# Designing a minibinder against a Bingvirus VWFA domain-containing protein

Our target is a VWFA domain-containing protein from an unclassified Bingvirus.

Target sequence: MTYSMIKTPMVDLVKKASHSLAKNGLQADGKGGVKVRLVLDHSGSMKPWYRAGAVQRLTEQVLGLASALDDDGTIETWYFGTGVSRAHEVSLKSTEEDSYYVGWVDRTHTSQPWGTTNYPAGLVAPVDFQRYANEDEPALVIFQTDGGPNDRELANLALRQLSGDKTFFAFVVFGREDDIHPWSAAEYMKSLDTLDGRVRDNASVFFTGELDKYETLSDEELYDGVLREFVKSWLPQVL

Starting binder: MDEKQARRLALLSLEKYKNALELYEKYVLRGEGGPTVEQVLEIILAVIVSKSLFIMQSENLVEAIKKRERRGGRR

Here is the predicted structure of the unmutated complex.
Amino acid sequence: MTYSMIKTPMVDLVKKASHSLAKNGLQADGKGGVKVRLVLDHSGSMKPWYRAGAVQRLTEQVLGLASALDDDGTIETWYFGTGVSRAHEVSLKSTEEDSYYVGWVDRTHTSQPWGTTNYPAGLVAPVDFQRYANEDEPALVIFQTDGGPNDRELANLALRQLSGDKTFFAFVVFGREDDIHPWSAAEYMKSLDTLDGRVRDNASVFFTGELDKYETLSDEELYDGVLREFVKSWLPQVL
Amino acid sequence: MDEKQARRLALLSLEKYKNALELYEKYVLRGEGGPTVEQVLEIILAVIVSKSLFIMQSENLVEAIKKRERRGGRR
């Protein structure tokens, strides 16, 4: 099977992200006020997705979104698996090879271990970063995974504990919504619809489909999927 | 992040990890206070997360030291 990942110039990604923001009711034009963070799954099952350039595509899509929301063109990114990596900076503007966005995933992920799928440290790391940086702005965390958490009870508890923070988790699932496998991301994400004990409903989910579907999925579909609940429902509660 | 700030954050993360381990020993392993399952799970989560974040902050400190050595690598 031959994969052909869509390649969209960054200027067009920024325009598409800006359009999706406006469509969902946010009229900001990159003036700041919202931070975007990225958390990337580095479990063993992710190997085909990294190899196909899917993670690089998502990183570029998220940078386009960050540029539309925040004018600095830089996001902090973590890899998670068994644990969580140090923060890695990815940037539109940097000339430093370790932060310049073109080819960035291949340069940074290859030093990361292939692990299991432990959500809690990946959920907490970007919130911890916000707390220590004394940032008061709301944060949108794009949390990418291809599977459900190893321990649902601990993942749920982490989401409850984080629900009072000004942080929203937009889950991006590399996989199908109709995947009924007990350990699938789809089964876990359904369980979040009824997760009690939170100050605010701090999570949404978007499914890309399998790799062949994601390769042809439009940027607009992704932006609408990750932004709708964040913009329409959650953000008004923390502004 | 400069080395001074990275060192401060690594120290804070170590303190959180040590505190989580003390709670784990006292309430989970020794059973003081007769903890509920929910209380045990909260302490286990605290241990798991604080350990991962301590490792993460330690890696940040290593990077800050590498950056300082590159700036001061003159002979």
């Amino acid at each position: 099977m031959t994969y052909s990942m869509i390649k969209t110039p960054m200027v067009d990604l920024v325009k598409k992200a800006s359009h999706s923001l406006a469509k969902n009711g946010l009229q900001a034009d990159g003036k700041g006020g919202v931070k975007v963070r990225l958390v990337l799954d580095h479990s063993g099952s992710m190997k085909p997705w990294y190899r196909a350039g899917a993670v690089q595509r998502l990183t570029e899509q998220v940078l386009g979104l960050a540029s539309a929301l925040d004018d600095d063109g830089t996001i902090e990114t973590w890899y998670f698996g068994t644990g969580v990596s140090r923060a890695h900076e990815v940037s539109l503007k940097s000339t430093e090879e370790d932060s310049y966005y073109v080819g960035w995933v291949d340069r940074t992920h290859t030093s990361q271990p292939w692990g299991t799928t432990n959500y809690p440290a990946g959920l907490v790391a970007p919130v911890d970063f916000q707390r220590y940086a004394n940032e008061d702005e709301p944060a949108l965390v794009i949390f990418q995974t291809d599977g459900g958490p190893n321990d649902r009870e601990l993942a749920n508890l982490a989401l409850r504990q984080l629900s009072g923070d000004k942080t929203f988790f937009a889950f991006v699932v590399f996989g199908r919504e109709d995947d009924i496998h007990p350990w699938s991301a789809a089964e876990y994400m359904k369980s979040l619809d009824t997760l009690d004990g939170r100050v605010r409903d701090n999570a949404s989910v978007f499914f890309t489909g399998e790799l062949d579907k994601y390769e042809t999925l439009s940027d607009e579909e992704l932006y609408d999927g990750v932004l709708r609940e964040f913009v329409k429902s959650w953000l008004p509660q923390v502004l | 992040m400069d080395e001074k700030q990275a060192r401060r954050l690594a120290l804070l993360s170590l303190e959180k990890y040590k505190n989580a381990l003390e709670l784990y020993e006292k309430y989970v392993l020794r059973g003081e206070g007769g903890p509920t399952v929910e209380q045990v799970l909260e302490i286990i989560l605290a241990v798991i997360v604080s350990k991962s974040l301590f490792i993460m902050q330690s890696e940040n400190l290593v990077e800050a030291i590498k950056k300082r050595e590159r700036r001061g690598g003159r002979r």

All effects on binding here are estimated from modeled structures, and none has been tested experimentally.

## The binder's helices and the target's helical face

We begin with the binder mutations L45R and L53A, which are predicted to diminish binding sharply. Both sit on helix 2, where L45 nestles among the target's P120, L154, L157 and A158, and L53 meets its A125 and D128. The variant cannot be placed reliably, plausibly because we put charge into a greasy patch while trimming nonpolar surface. The starting design remains the current lead.

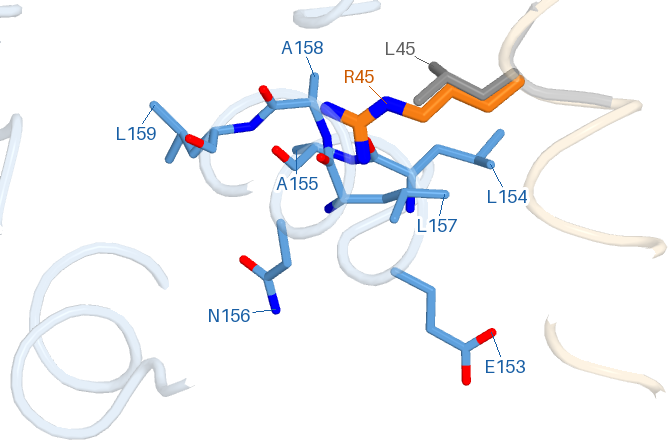
L45R overlaid on the earlier pose near target L154, L157 and A158, with the old side chain gray, the new one orange and target residues blue. Only one of the repeated predictions is pictured each time, with dashes for its possible hydrogen bonds; the text follows the consensus of the predictions, so the two can differ.

Next come L9Y on helix 1 and Q57Y on helix 2, and the design ranks far better. Where L9 touches only the target's Y132, Y9 also reaches F129 and hydrogen-bonds to the backbone of Y132 and A133. Q57 hardly engages, whereas Y57 lies against target Y132 and hydrogen-bonds to D128. The binder's K16 also gains a salt bridge to D128. Rings with polar tips seem to suit this mixed surface, and we carry both forward.

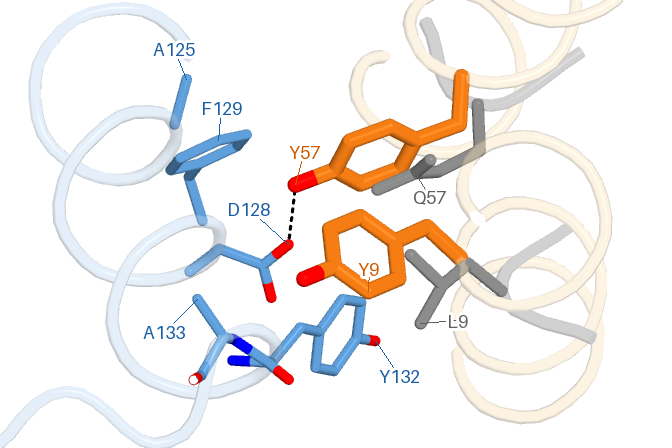
L9Y and Q57Y beside target D128, F129, Y132 and A133.

Round three, V49A with E59P, is predicted to be very harmful. In the current lead, V49 covers the target's P120 and V124, and E59 rests on its R86. The variant has no dependable placement. Alanine may leave a gap, and proline may disrupt helix 2.

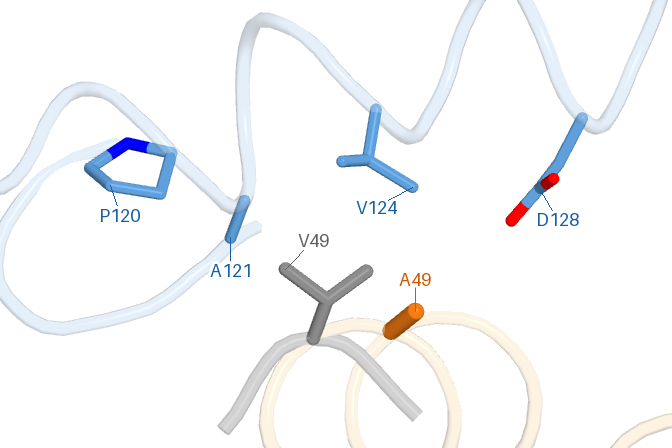
V49A near target P120, A121 and V124.

With L41E and Y57H, the design ranks far worse. H57 preserves the contacts with target D128 and Y132, but E41 largely lets go of target L154, and the binder's Y9 loses F129 and A133. A carboxylate near the target's E153 could be unfavorable, as could the smaller ring at 57.

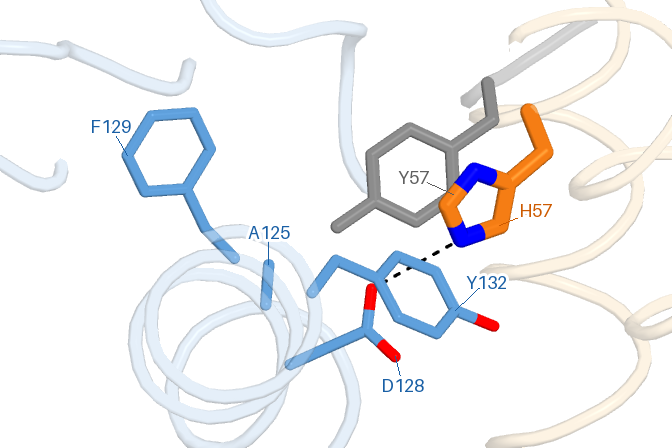
Y57H beside target D128 and Y132.

## Around the target's V84–A87 loop

Now take L12I and M56R, predicted to diminish binding greatly. On helix 1, I12 still touches target Y132. On helix 2, M56 spans the target's W78, V84, S85, R86 and A125, while R56 gives up W78 and A125 and hydrogen-bonds to the V84 backbone. That bond may not repay the cost of bringing positive charge near R86.

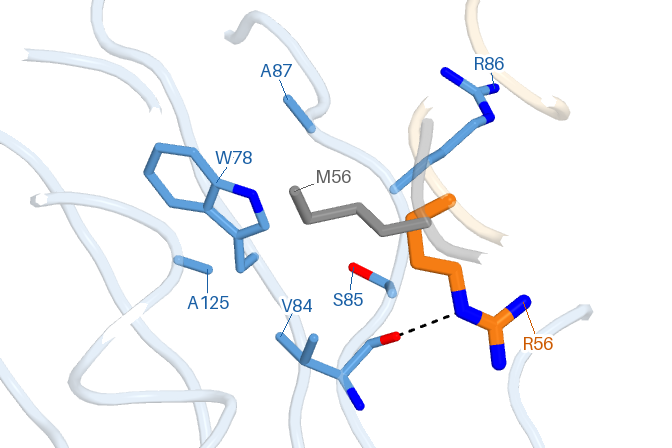
M56R among target W78, V84, S85, R86 and A125.

L53F with E59N ranks worse. F53 adds the target's V84 and V124 to leucine's contacts, and N59 stays against target R86, but the binder's L45 loses L154. Perhaps the larger ring shifts how helix 2 sits.

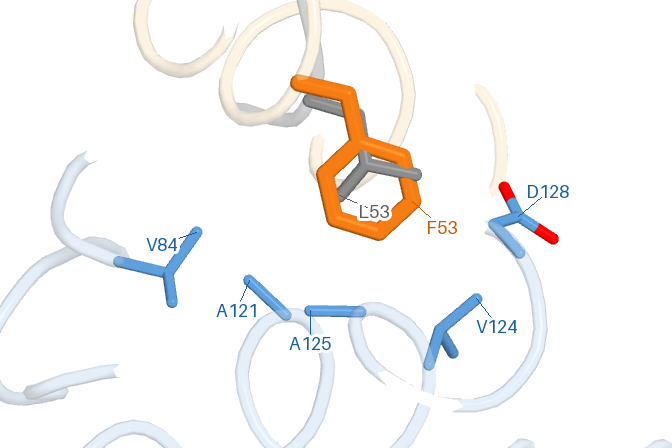
L53F near target V84, V124, A125 and D128.

In round seven, Y9V and N60Q are predicted to be harmless, with no real gain. V9 touches target Y132 but loses F129 and the backbone hydrogen bonds, while Q60 retains asparagine's bond to the target's A87 backbone. New interactions, including a salt bridge from binder E63 to target R86, may compensate. We keep the current lead.

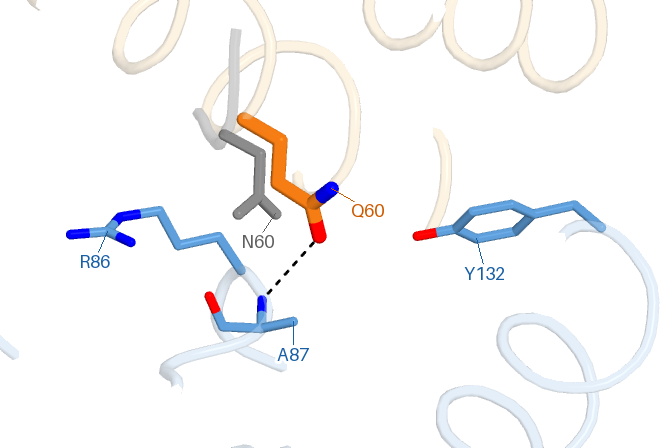
N60Q beside target R86 and A87.

What about K16I and M56F? They are predicted to be very harmful, and the model cannot settle on a bound arrangement. Isoleucine cannot replace lysine's salt bridge from helix 1 to target D128, and a rigid ring may not fit where methionine bends along the loop.

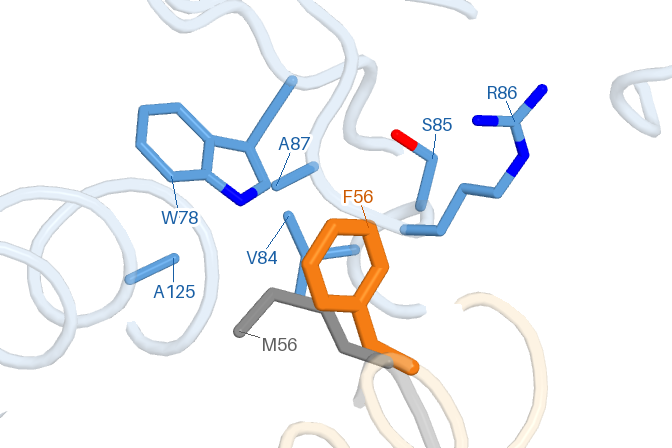
M56F overlaid on the earlier pose near target W78, V84 and R86.

## From target L157 across to Y132 and the loop

S13L and E42Y together rank far worse. In the current lead, S13 only grazes target Y132, and E42, early in helix 2, leans on target L157. Added bulk could crowd either site, but without a trustworthy complex we cannot tell.

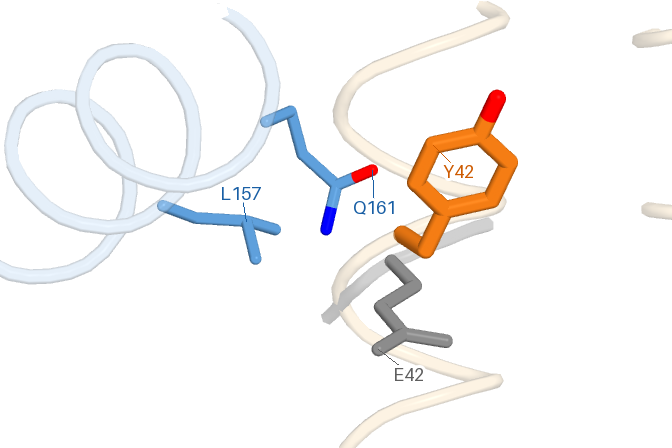
E42Y beside target L157 and Q161.

Round ten pairs L41I with E42I and is predicted to diminish binding. I42 maintains contact with target L157, while I41 mostly slips off L154. Isoleucine branches closer to the backbone than leucine, so shape may matter here as well as hydrophobicity.

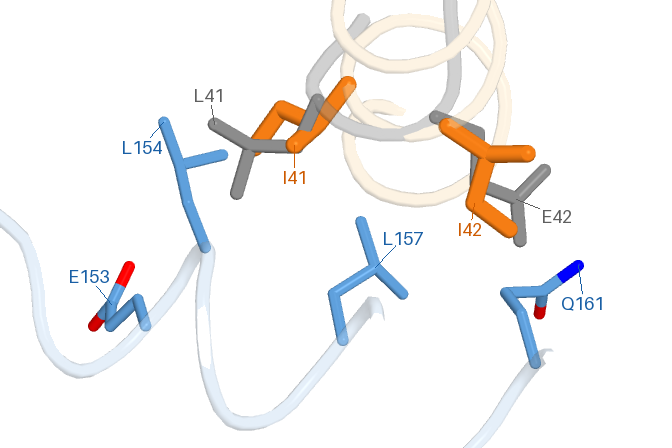
L41I and E42I near target E153, L154 and L157.

For Y57M with E59D, we get a large predicted loss of binding and no reliable geometry. Methionine lacks the ring that meets target Y132 and the hydroxyl that bonds to D128, while aspartate shortens the reach toward target R86. Either could contribute.

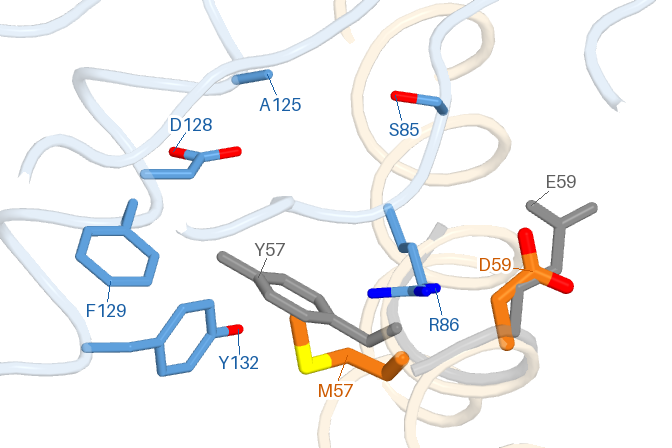
Y57M and E59D with target R86, D128 and Y132.

Then we have K16R and M56W, which rank far worse. The binder's placement is again uncertain. Arginine preserves the charge facing target D128, so suspicion falls more on tryptophan crowding methionine's place by the loop, though the pair cannot prove it.

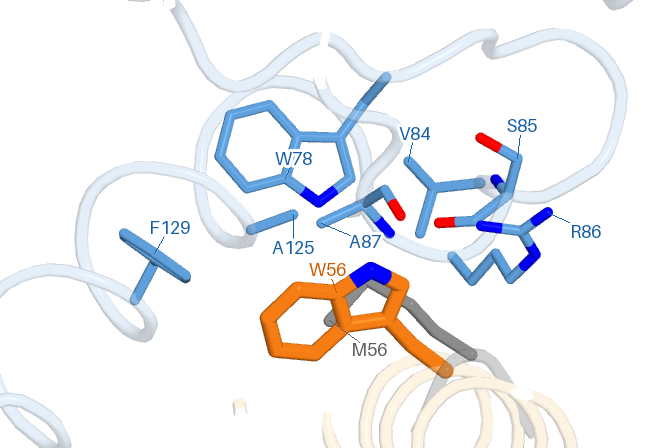
M56W among target W78, V84, R86 and A125.

L41I returns alongside L45E, and the combination is predicted to be very harmful. The binder adopts a different pose: both positions leave the target's L154 region, with E45 now against T82 and G83, and I41 just brushing T82. As with arginine earlier, charge at 45 appears incompatible with the nonpolar patch.

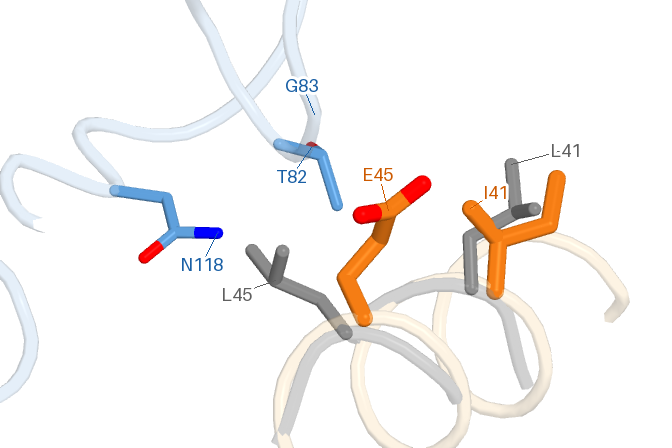
L45E and L41I near target T82, G83 and N118, with the earlier binder overlaid on the variant's pose.

Round fourteen brings R8K and M56A, which are predicted to boost binding. On helix 1, K8 loses arginine's hydrogen bond to the target's Y132 backbone, and on helix 2, A56 scarcely reaches the loop. Elsewhere, though, binder S13 now hydrogen-bonds to target Y132, binder S52 bonds to the V84 backbone, and binder V49 gains A121. A smaller residue at 56 may let the helices settle more snugly. Both mutations join the current lead.

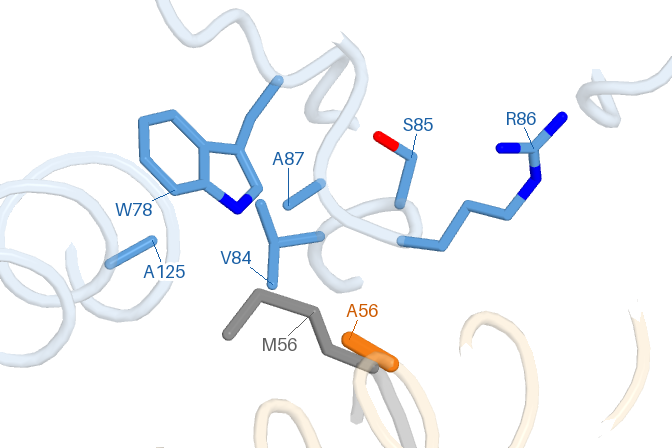
M56A near target W78, V84, S85 and R86.

## The edges and middle of the interface

With L41Q and E59Y, the ranking hardly moves, so neither is kept. Q41 turns leucine's contact with target E153 into a hydrogen bond, and Y59 rests on target R86 as glutamate does. Position 41 apparently tolerates a neutral polar group.

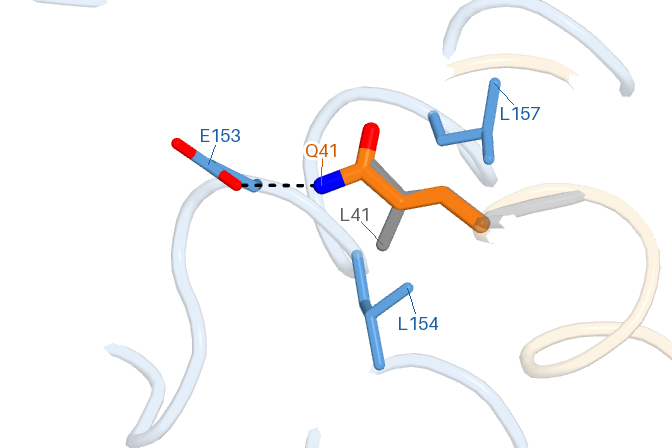
L41Q beside target E153, L154 and L157.

E59Q and E63A are predicted to be harmless, leaving the current lead in place. Both helix 2 positions still touch the target's R86 without their negative charges. Those charges look dispensable, although a new salt bridge from binder K67 to target E96 could mask a cost.

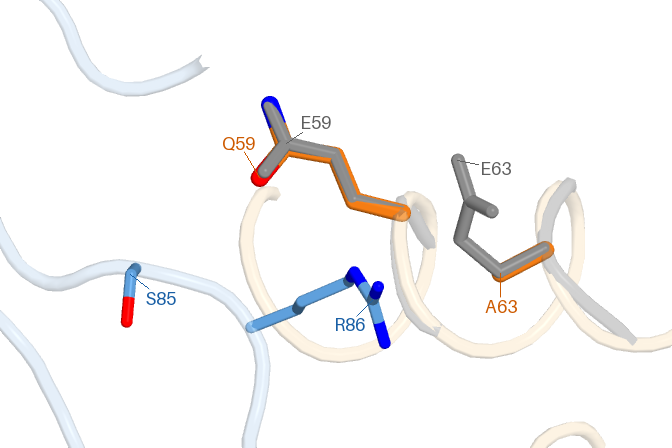
E59Q and E63A beside target S85 and R86.

Combine V49M with E59S, and the design ranks worse. M49 holds on to the target's P120 and V124 but loses A121, while S59 still meets R86. Since position 59 accepts some other substitutions, a poorer fit of the long methionine is a reasonable guess.

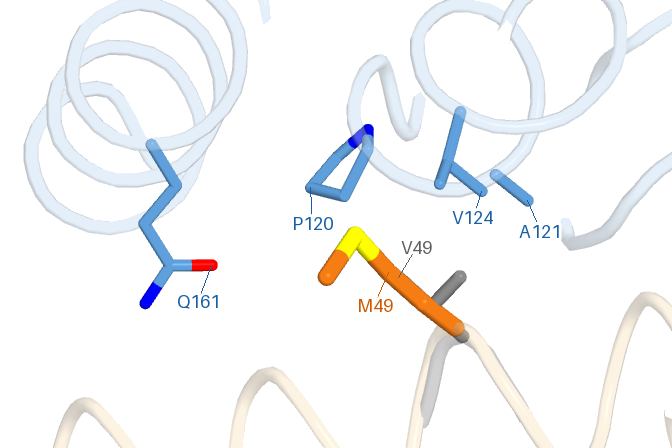
V49M near target P120, A121 and V124.

In round eighteen, Y9I and A56M are predicted to diminish binding. I9 retains target Y132 but loses F129 and the bond to the A133 backbone. M56 regains the target's loop and A125, yet binder L12 loses its contact with Y132 and binder S13 its hydrogen bond. The cost may lie in a looser seating of helix 1, from either mutation.

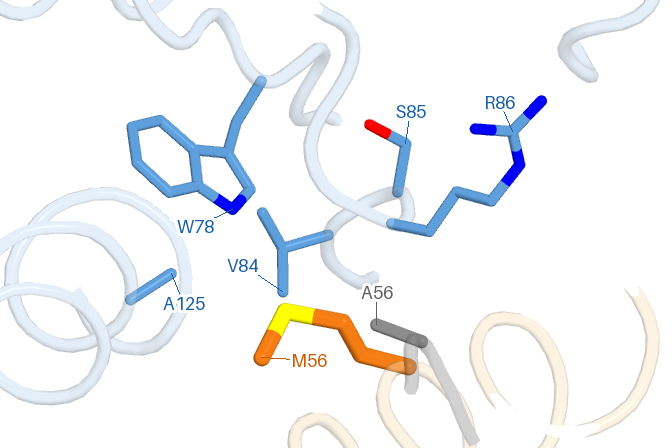
A56M among target V84, S85, R86 and A125.

## The whole interface

Our best design comes from round fourteen. It carries R8K, L9Y, M56A and Q57Y, ranks far better than the start, and has a confidently predicted interface.

Final binder: MDEKQARKYALLSLEKYKNALELYEKYVLRGEGGPTVEQVLEIILAVIVSKSLFIAYSENLVEAIKKRERRGGRR

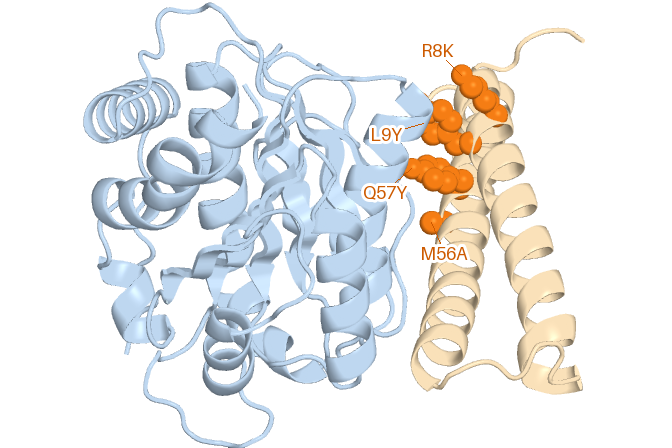
The final complex, with the target pale blue, the binder pale orange and side chains that differ from the start as orange spheres.

So what does this target want? Our mutations come in pairs, so preferences at single positions are inferences. On helix 2, the predictions favor moderately sized nonpolar side chains: L45 in the target's P120, L154, L157 and A158 patch, V49 over P120, A121 and V124, and L53 against A125 and D128. Around target Y132, they favor tyrosines at binder positions 9 and 57, supported by a hydrogen bond from S13 and by K16 pairing with target D128. Beside the target's loop, they favor a small residue at 56, with binder S52 and N60 bonding to the loop's backbone.

Binder positions 59 and 63 look more permissive, and 41 accepts leucine or glutamine. The predictions argue against charge at 45, glutamate or isoleucine at 41, bulk at 56, resizing 49 or 53, giving up tyrosine at 57, and proline within helix 2.